# Reshaping a minibinder against a Klebsiella pilin chaperone

The binder covers a patch of beta strands and flanking loops on a putative pilin chaperone from Klebsiella. This surface offers exposed hydrophobic side chains, scattered charges and backbone groups free to hydrogen-bond, and the 70-residue binder lays its first two helices across it. All structures and binding effects described here come from computational prediction, not laboratory measurement.

Target sequence: MAAEKIAAEKALSWALAPTGNGLRVSNASARYITIDSITLNGQKHAAGMVAPFSSLEIAPKGVALRTLPAKFSFTTINDYGAVVNHNYPQ

Starting binder: DAELRRDLIGHYVGVLRRIARSPAPVRKNRRDLRRWRREFAAAFRALGPEASRALERLYDEYLRRVAARA

Backbone model:
């Protein structure tokens, strides 16, 4: 749990999506990472699975983003089915 | 490669296990099964038709498990 949480936090990086309509998360690891959701200003938004060395764009409906949020939270699901909570920045 | 395939299957099974244990209404759990089948589909397709069949078999198995707990 703790080591897995640290590994996910080290592997993931977050930026504003190039389109400006959401967030882009990048996975710098050789493992799949399943992001269940992100929480922005108390609102939960669906995310998805991020393949190794790949990126995923998350377009939160009803949220206009001009800059990367100063902080937010997200959850991952490990291969035992446990939900792991993470905070940005880590 | 075989490690990457096992890793992908493990992550999908992890999601399926979470849904199967959820006390949420059956309709929500079935909706979640469809969502994650969709989210994983492209990655399984990239591994080939055998992997795609495995994804579908796992989806069908867990759909039955969710229905049986209703």
């Amino acid at each position: 749990m703790a080591a897995e949480k640290i590994a996910a936090e080290k592997a993931l990086s977050w930026a504003l999506a190039p389109t400006g309509n959401g967030l882009r998360v990048s996975n710098a690891s050789a493992r799949y990472i399943t992001i269940d959701s992100i929480t922005l200003n108390g609102q939960k938004h669906a995310a998805g699975m991020v393949a190794p060395f790949s990126s995923l764009e998350i377009a939160p409906k009803g949220v206009a983003l001009r800059t990367l949020p100063a902080k937010f939270s997200f959850t991952t699901i490990n291969d035992y089915g446990a939900v792991v909570n993470h905070n940005y920045p880590q | 490669d075989a490690e990457l395939r096992r890793d992908l299957i493990g992550h999908y099974v992890g999601v399926l296990r979470r849904i199967a244990r959820s006390p949420a209404p059956v309709r929500k759990n079935r909706r979640d099964l469809r969502r994650w089948r969709r989210e994983f589909a492209a990655a399984f397709r990239a591994l080939g038709p055998e992997a795609s069949r495995a994804l579908e078999r796992l989806y069908d198995e867990y759909l039955r498990r969710v229905a049986a707990r209703a």

Each step alters the current lead, the best design so far. Residues belong to the binder unless marked as the target's.

## Step 1: L47F

L47, in helix 2, has no steady target contact. Is predicted binding better after L47F, or not?

Better, yes, and the swap carries forward. F47 grazes target Y32, so the larger ring may help fill the edge of the interface. R18 also gains a salt bridge to target D36.

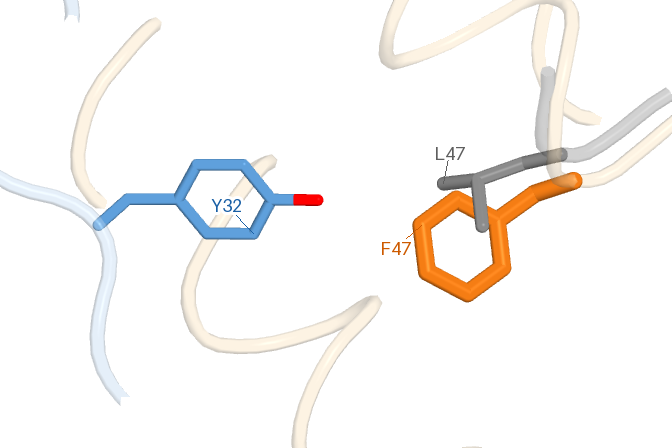
L47F beside target Y32, with the old side chain gray, the new one orange and the target blue. Throughout, dashed lines are the polar contacts of just the one model drawn; some don't hold up in repeat predictions, and the text doesn't count them.

## Step 2: L8W+H11M+R17L

In helix 1, L8 and H11 rest against target Y32. H11 hydrogen-bonds to that residue's backbone and target T34, and R17 to the backbone of target D79. Is modelled binding diminished in this variant?

Yes, greatly, and the lead stands. No reliable bound arrangement emerges. Lost hydrogen bonds or tryptophan's bulk could be responsible.

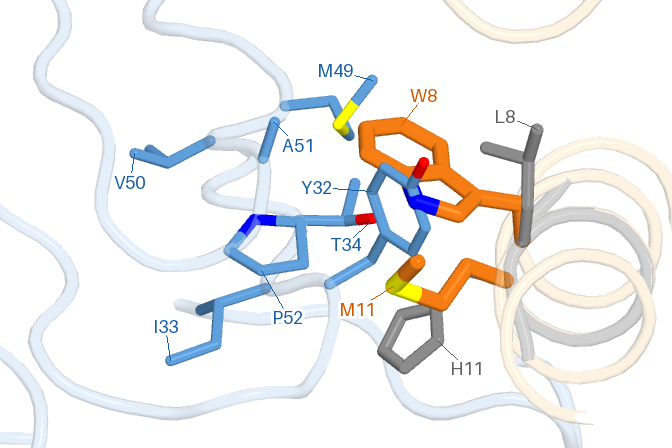
H11M and L8W, overlaid on the earlier pose near target Y32, T34 and M49.

## Step 3: H11M+F40M

H11 bonds to target Y32 and T34, while F40 in helix 2 leans on target M49. Two methionines here: keep or toss?

Toss; predicted binding worsens sharply. The binder's placement becomes uncertain, perhaps because flexible chains replace two rigid rings.

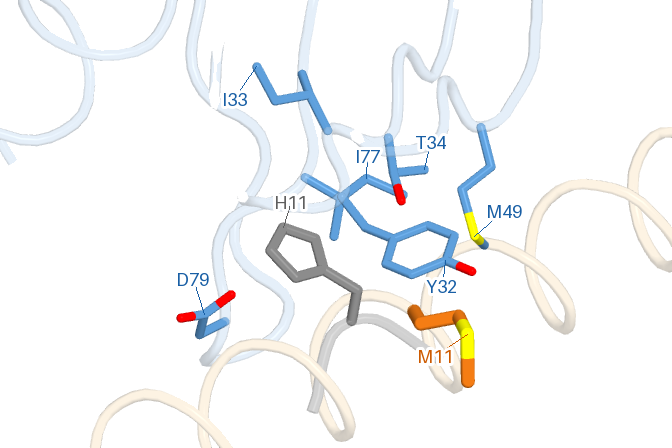
H11M among target Y32, T34 and D79.

## Step 4: H11F+R35K+E39Q+F47M

H11 holds target Y32 and T34, and R35 bonds to the backbone of target D36 and A47. E39 skims target A47 through M49, and F47 grazes target Y32. Is computed binding better after these swaps?

No, it's far worse, with no dependable pose. Phenylalanine cannot make histidine's side-chain hydrogen bonds, though any of the four swaps could contribute.

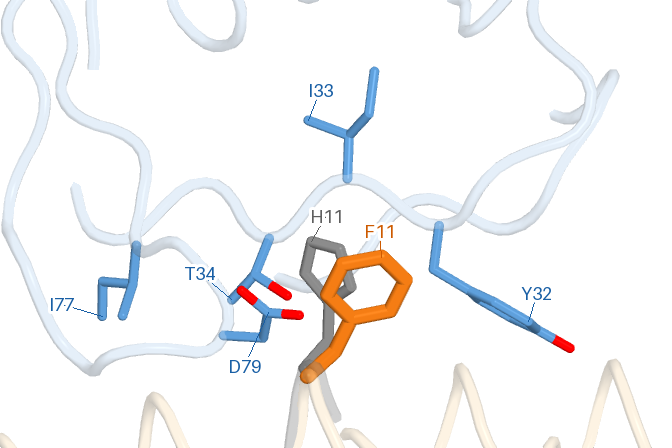
H11F, overlaid on the earlier pose near target Y32, T34 and D79.

## Step 5: L4R+E39V+Y62F

L4 in helix 1 lies against target Y32, E39 skims target A47 through M49, and Y62 in helix 3 makes no lasting contact. Do these swaps diminish predicted binding?

No; it is greatly enhanced, giving a new lead. R4 meets target P52, V39 settles onto target G48 and M49, and F62 stays uninvolved. Valine plausibly suits that nonpolar patch better than charged glutamate, but its share cannot be separated out.

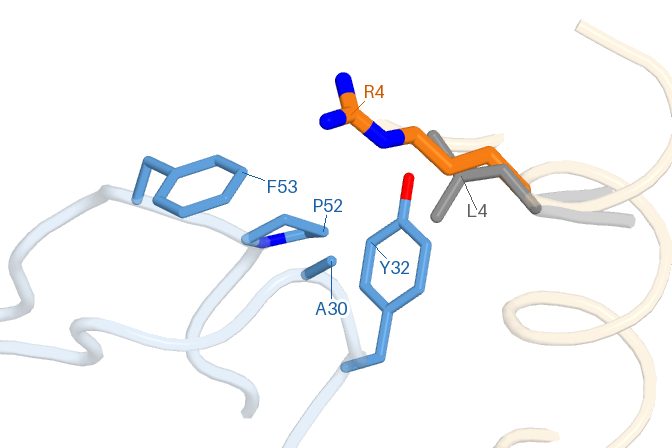
L4R near target A30, Y32 and P52.

## Step 6: R4L+L8E+R21A+F40I

R4, L8 and F40 touch target P52, Y32 and M49 respectively, and R21 in helix 1 bonds to the backbone of target Y80. Keep or toss these swaps, binding-wise?

Toss; modelled binding falls steeply, and no trustworthy pose remains. A charge replacing leucine against the target's tyrosine is one possible cause.

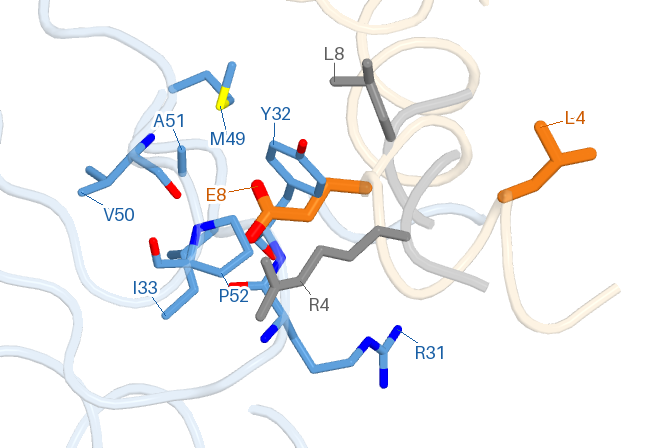
L8E and R4L, overlaid on the earlier pose near target Y32 and P52.

## Step 7: D7A+L8F+H11D+R17F

D7 in helix 1 forms a salt bridge with target R31 and joins L8 and H11 around target Y32. R17 bonds to target D79. Is binding expected to be better with all four swapped?

No, much worse. The binder cannot be placed reliably. Alanine forfeits the salt bridge, and D11 may repel target D79.

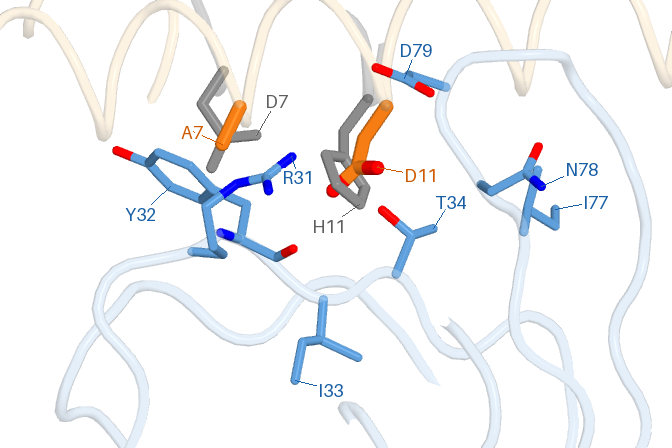
H11D and D7A, overlaid on the earlier pose near target R31, Y32 and D79.

## Step 8: F40I

F40 presses on target M49. Is predicted binding diminished by F40I alone?

Yes, severely, leaving no convincing pose. Isoleucine is hydrophobic too, which suggests that this position needs the reach or flat face of an aromatic ring.

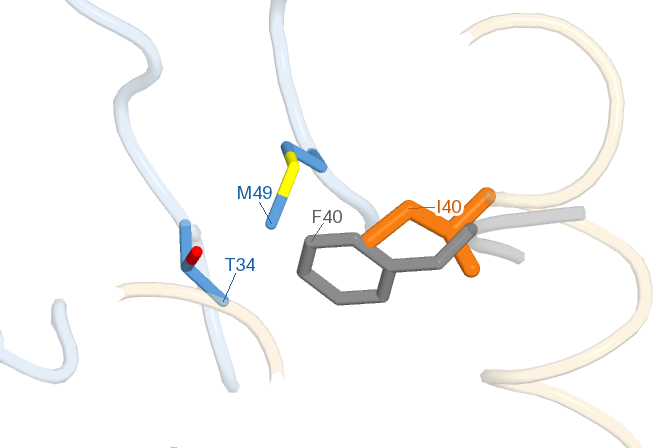
F40I beside target T34 and M49.

## Step 9: D7W+H11N+F40L

D7 pairs with target R31, H11 bonds to target Y32 and T34, and F40 covers target M49. This trio of swaps: keep or toss?

Toss; computed binding is far poorer and the pose unresolved. Losing the ring at 40 may again matter, as may losing D7's charge.

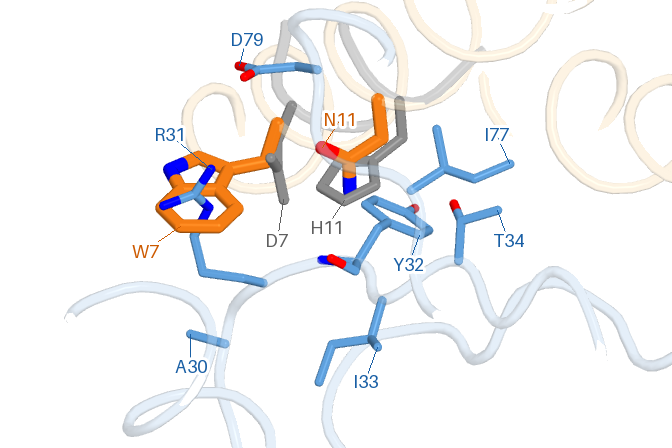
H11N and D7W, overlaid on the earlier pose near target R31, Y32 and T34.

## Step 10: D1S+D32E+F40Y+A54E

F40 contacts target M49, whereas terminal D1, D32 in helix 2 and A54 in helix 3 have no steady partners. Is predicted binding better after these swaps, or not?

Better, yes, and this becomes the current lead. Y40 retains target M49 and hydrogen-bonds to target T34, while the other three stay unengaged. The added hydroxyl is the likeliest explanation, though untested alone. Elsewhere, R4 bonds to the backbone of target A30, and D7 shifts from target Y32 toward target D79, a like charge.

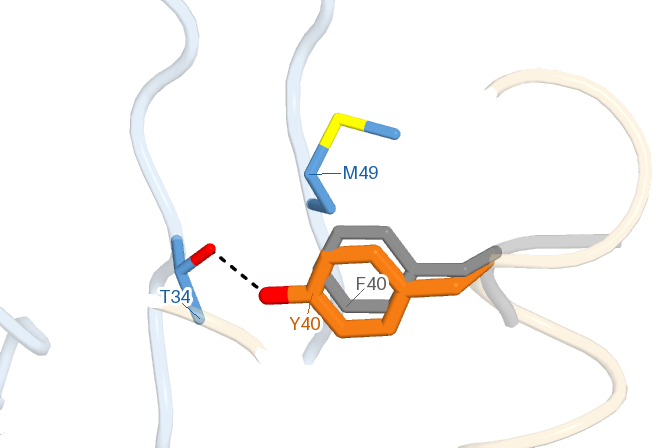
F40Y beside target T34 and M49.

## Step 11: R4A+Y40F+A43P+F47L

R4 contacts target A30, Y32 and P52, and Y40 holds target T34 and M49. F47 rests on target Y32, which A43 brushes. Is modelled binding diminished in this variant?

Yes, heavily. A4 scarcely reaches target Y32, F40 lacks the hydrogen bond, and L47 loses contact. P43 meets target M49, but proline probably strains helix 2.

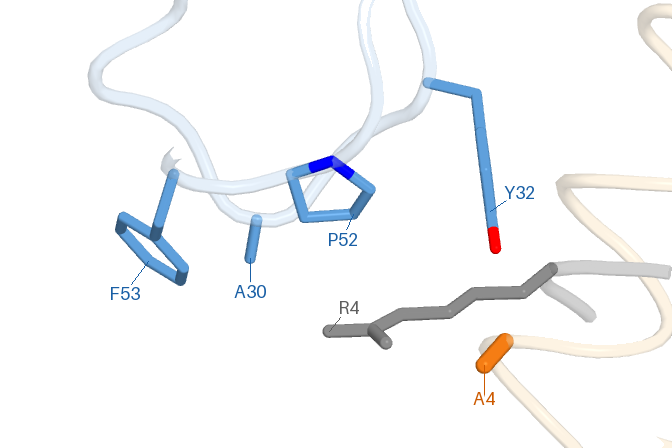
R4A near target A30, Y32 and P52.

## Step 12: R4L+H11A

R4 bonds to the backbone of target A30. H11 now lies against target Y32 and I33 and hydrogen-bonds to target T34 and D79. Keep or toss this pair?

Keep; predicted binding improves, making a new lead. L4 and A11 touch the target only lightly, but D7 regains its packing and backbone bond at target Y32. A small residue at 11 may let helix 1 seat differently, though the contacts don't fully explain the gain. Histidine's hydrogen bonds appear dispensable here, so their loss alone may not explain the earlier setbacks.

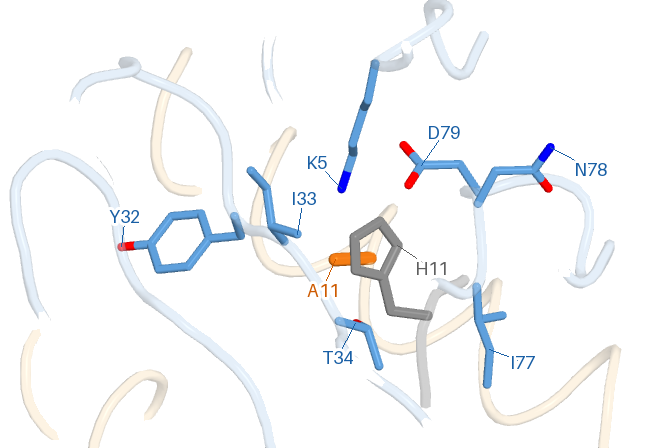
H11A among target Y32, T34 and D79.

## Step 13: R35Y+Y40A

R35 now only brushes target A46 and A47, while Y40 engages target T34 and M49. Is computed binding better after swapping both?

No, it's far worse, without a credible pose. Removing the ring at 40 is the probable cause, in line with step 8.

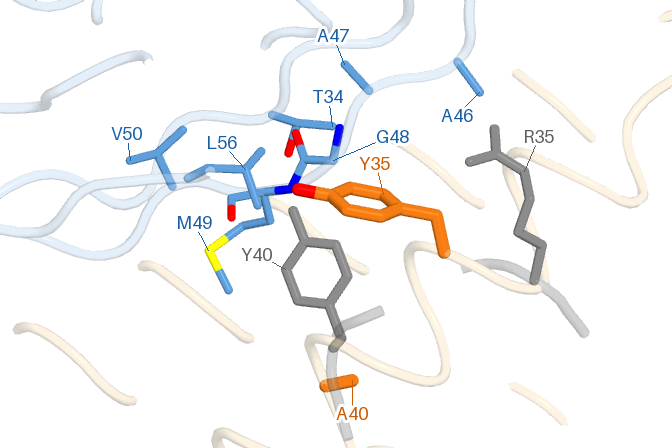
R35Y and Y40A, overlaid on the earlier pose near target T34, A47 and M49.

## Step 14: D7E+A11L+Y40F+A43E

D7 grips target R31 and Y32, Y40 bonds to target T34, and both alanines graze target Y32. Is binding expected to diminish with these swaps?

Yes, by a wide margin. E7 keeps the salt bridge but releases target Y32, and F40 and R17 lack the lead's hydrogen bonds. L11 and E43 both press on target Y32, so added bulk may displace the helices.

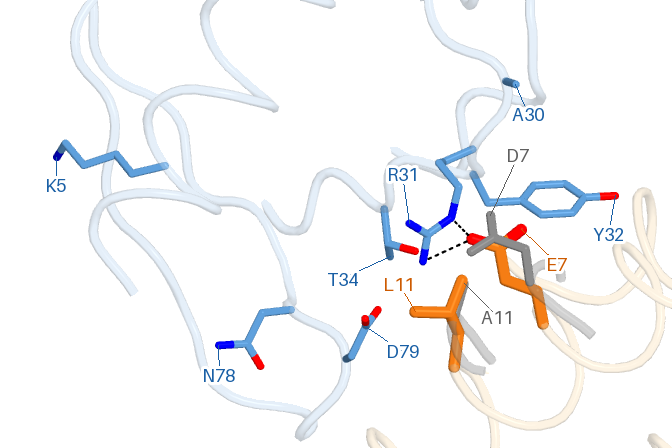
D7E and A11L near target R31, Y32 and D79.

## Step 15: L4K+R18I+R21K

L4 skims target A30, Y32 and P52, R18 spans target I77, G81 and V83, and R21 bonds to the backbone of target Y80. Keep or toss these helix 1 swaps?

Toss; predicted binding worsens. K4 remains peripheral, I18 trades target V83 for target A82, and K21 loses the hydrogen bond. Arginine's reach may matter at 18 and 21.

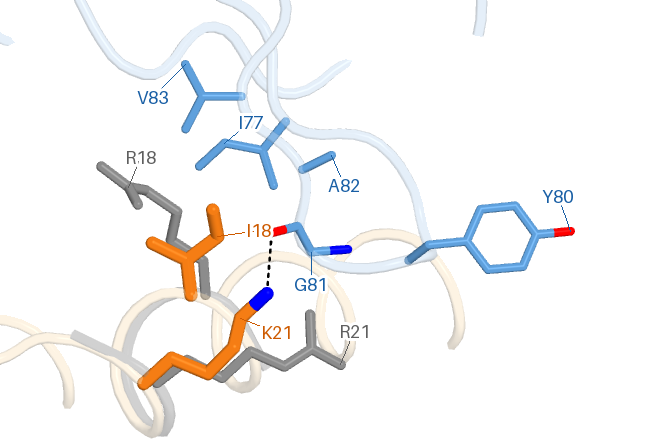
R18I and R21K near target I77, Y80 and V83.

## Step 16: G10H

G10, in helix 1, makes faint contact with target D79. Is modelled binding better after G10H, or not?

Not. It's much worse, even though H10 bonds to the backbone of target D79 and rests on target Y80. These contacts don't explain the loss; crowding is one possibility.

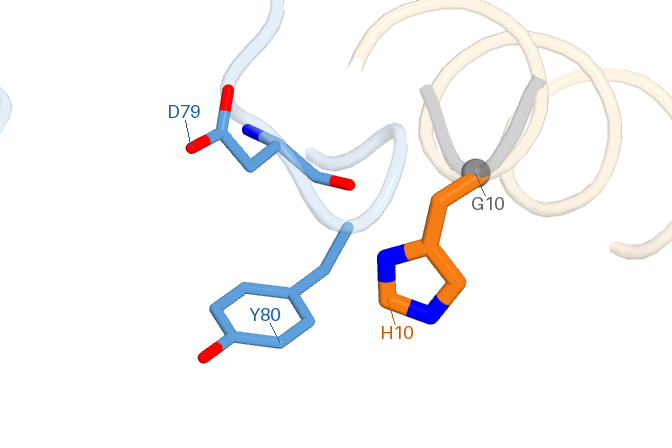
G10H near target D79 and Y80, with the old binder overlaid on the new pose.

## What does this target want from a binder?

The best design comes from step 12 and is predicted to bind far better than the start. It carries D1S+H11A+D32E+E39V+F40Y+L47F+A54E+Y62F, with position 4 back at leucine.

Final binder: SAELRRDLIGAYVGVLRRIARSPAPVRKNRRELRRWRRVYAAAFRAFGPEASRELERLYDEFLRRVAARA

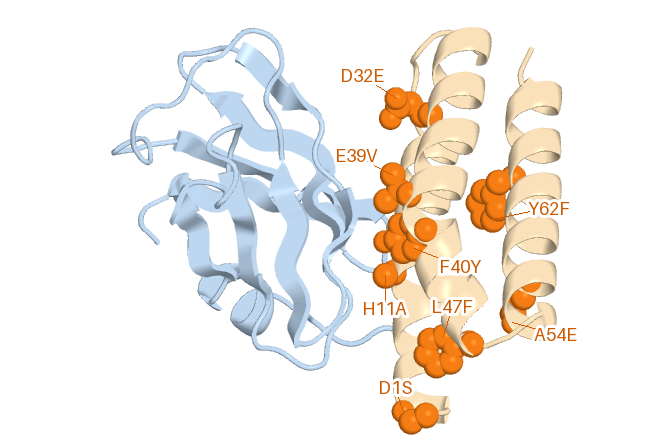
The final complex, with the target pale blue, the binder pale orange and side chains that differ from the start as orange spheres.

On helix 2, the predictions favor nonpolar cover for the target's strands: W36 over target T34, D36 and G48, and V39 over target G48 and M49. The clearest preference is for an aromatic ring at 40, ideally tyrosine, which also bonds to target T34.

On helix 1, they favor aspartate at 7 against target R31 and Y32, leucine at 8 on target Y32, and valine at 15 on target T34. Arginines at 17, 18 and 21 reach across target I77 through V83. Support here comes from contacts and combined swaps, and neither V15 nor W36 is ever varied.

The predictions also favor small residues at 10 and 11. They argue against histidine at 10 and an aliphatic residue at 40 and, less directly, against proline within helix 2 or giving up the backbone hydrogen bonds of D7, R17 and R21.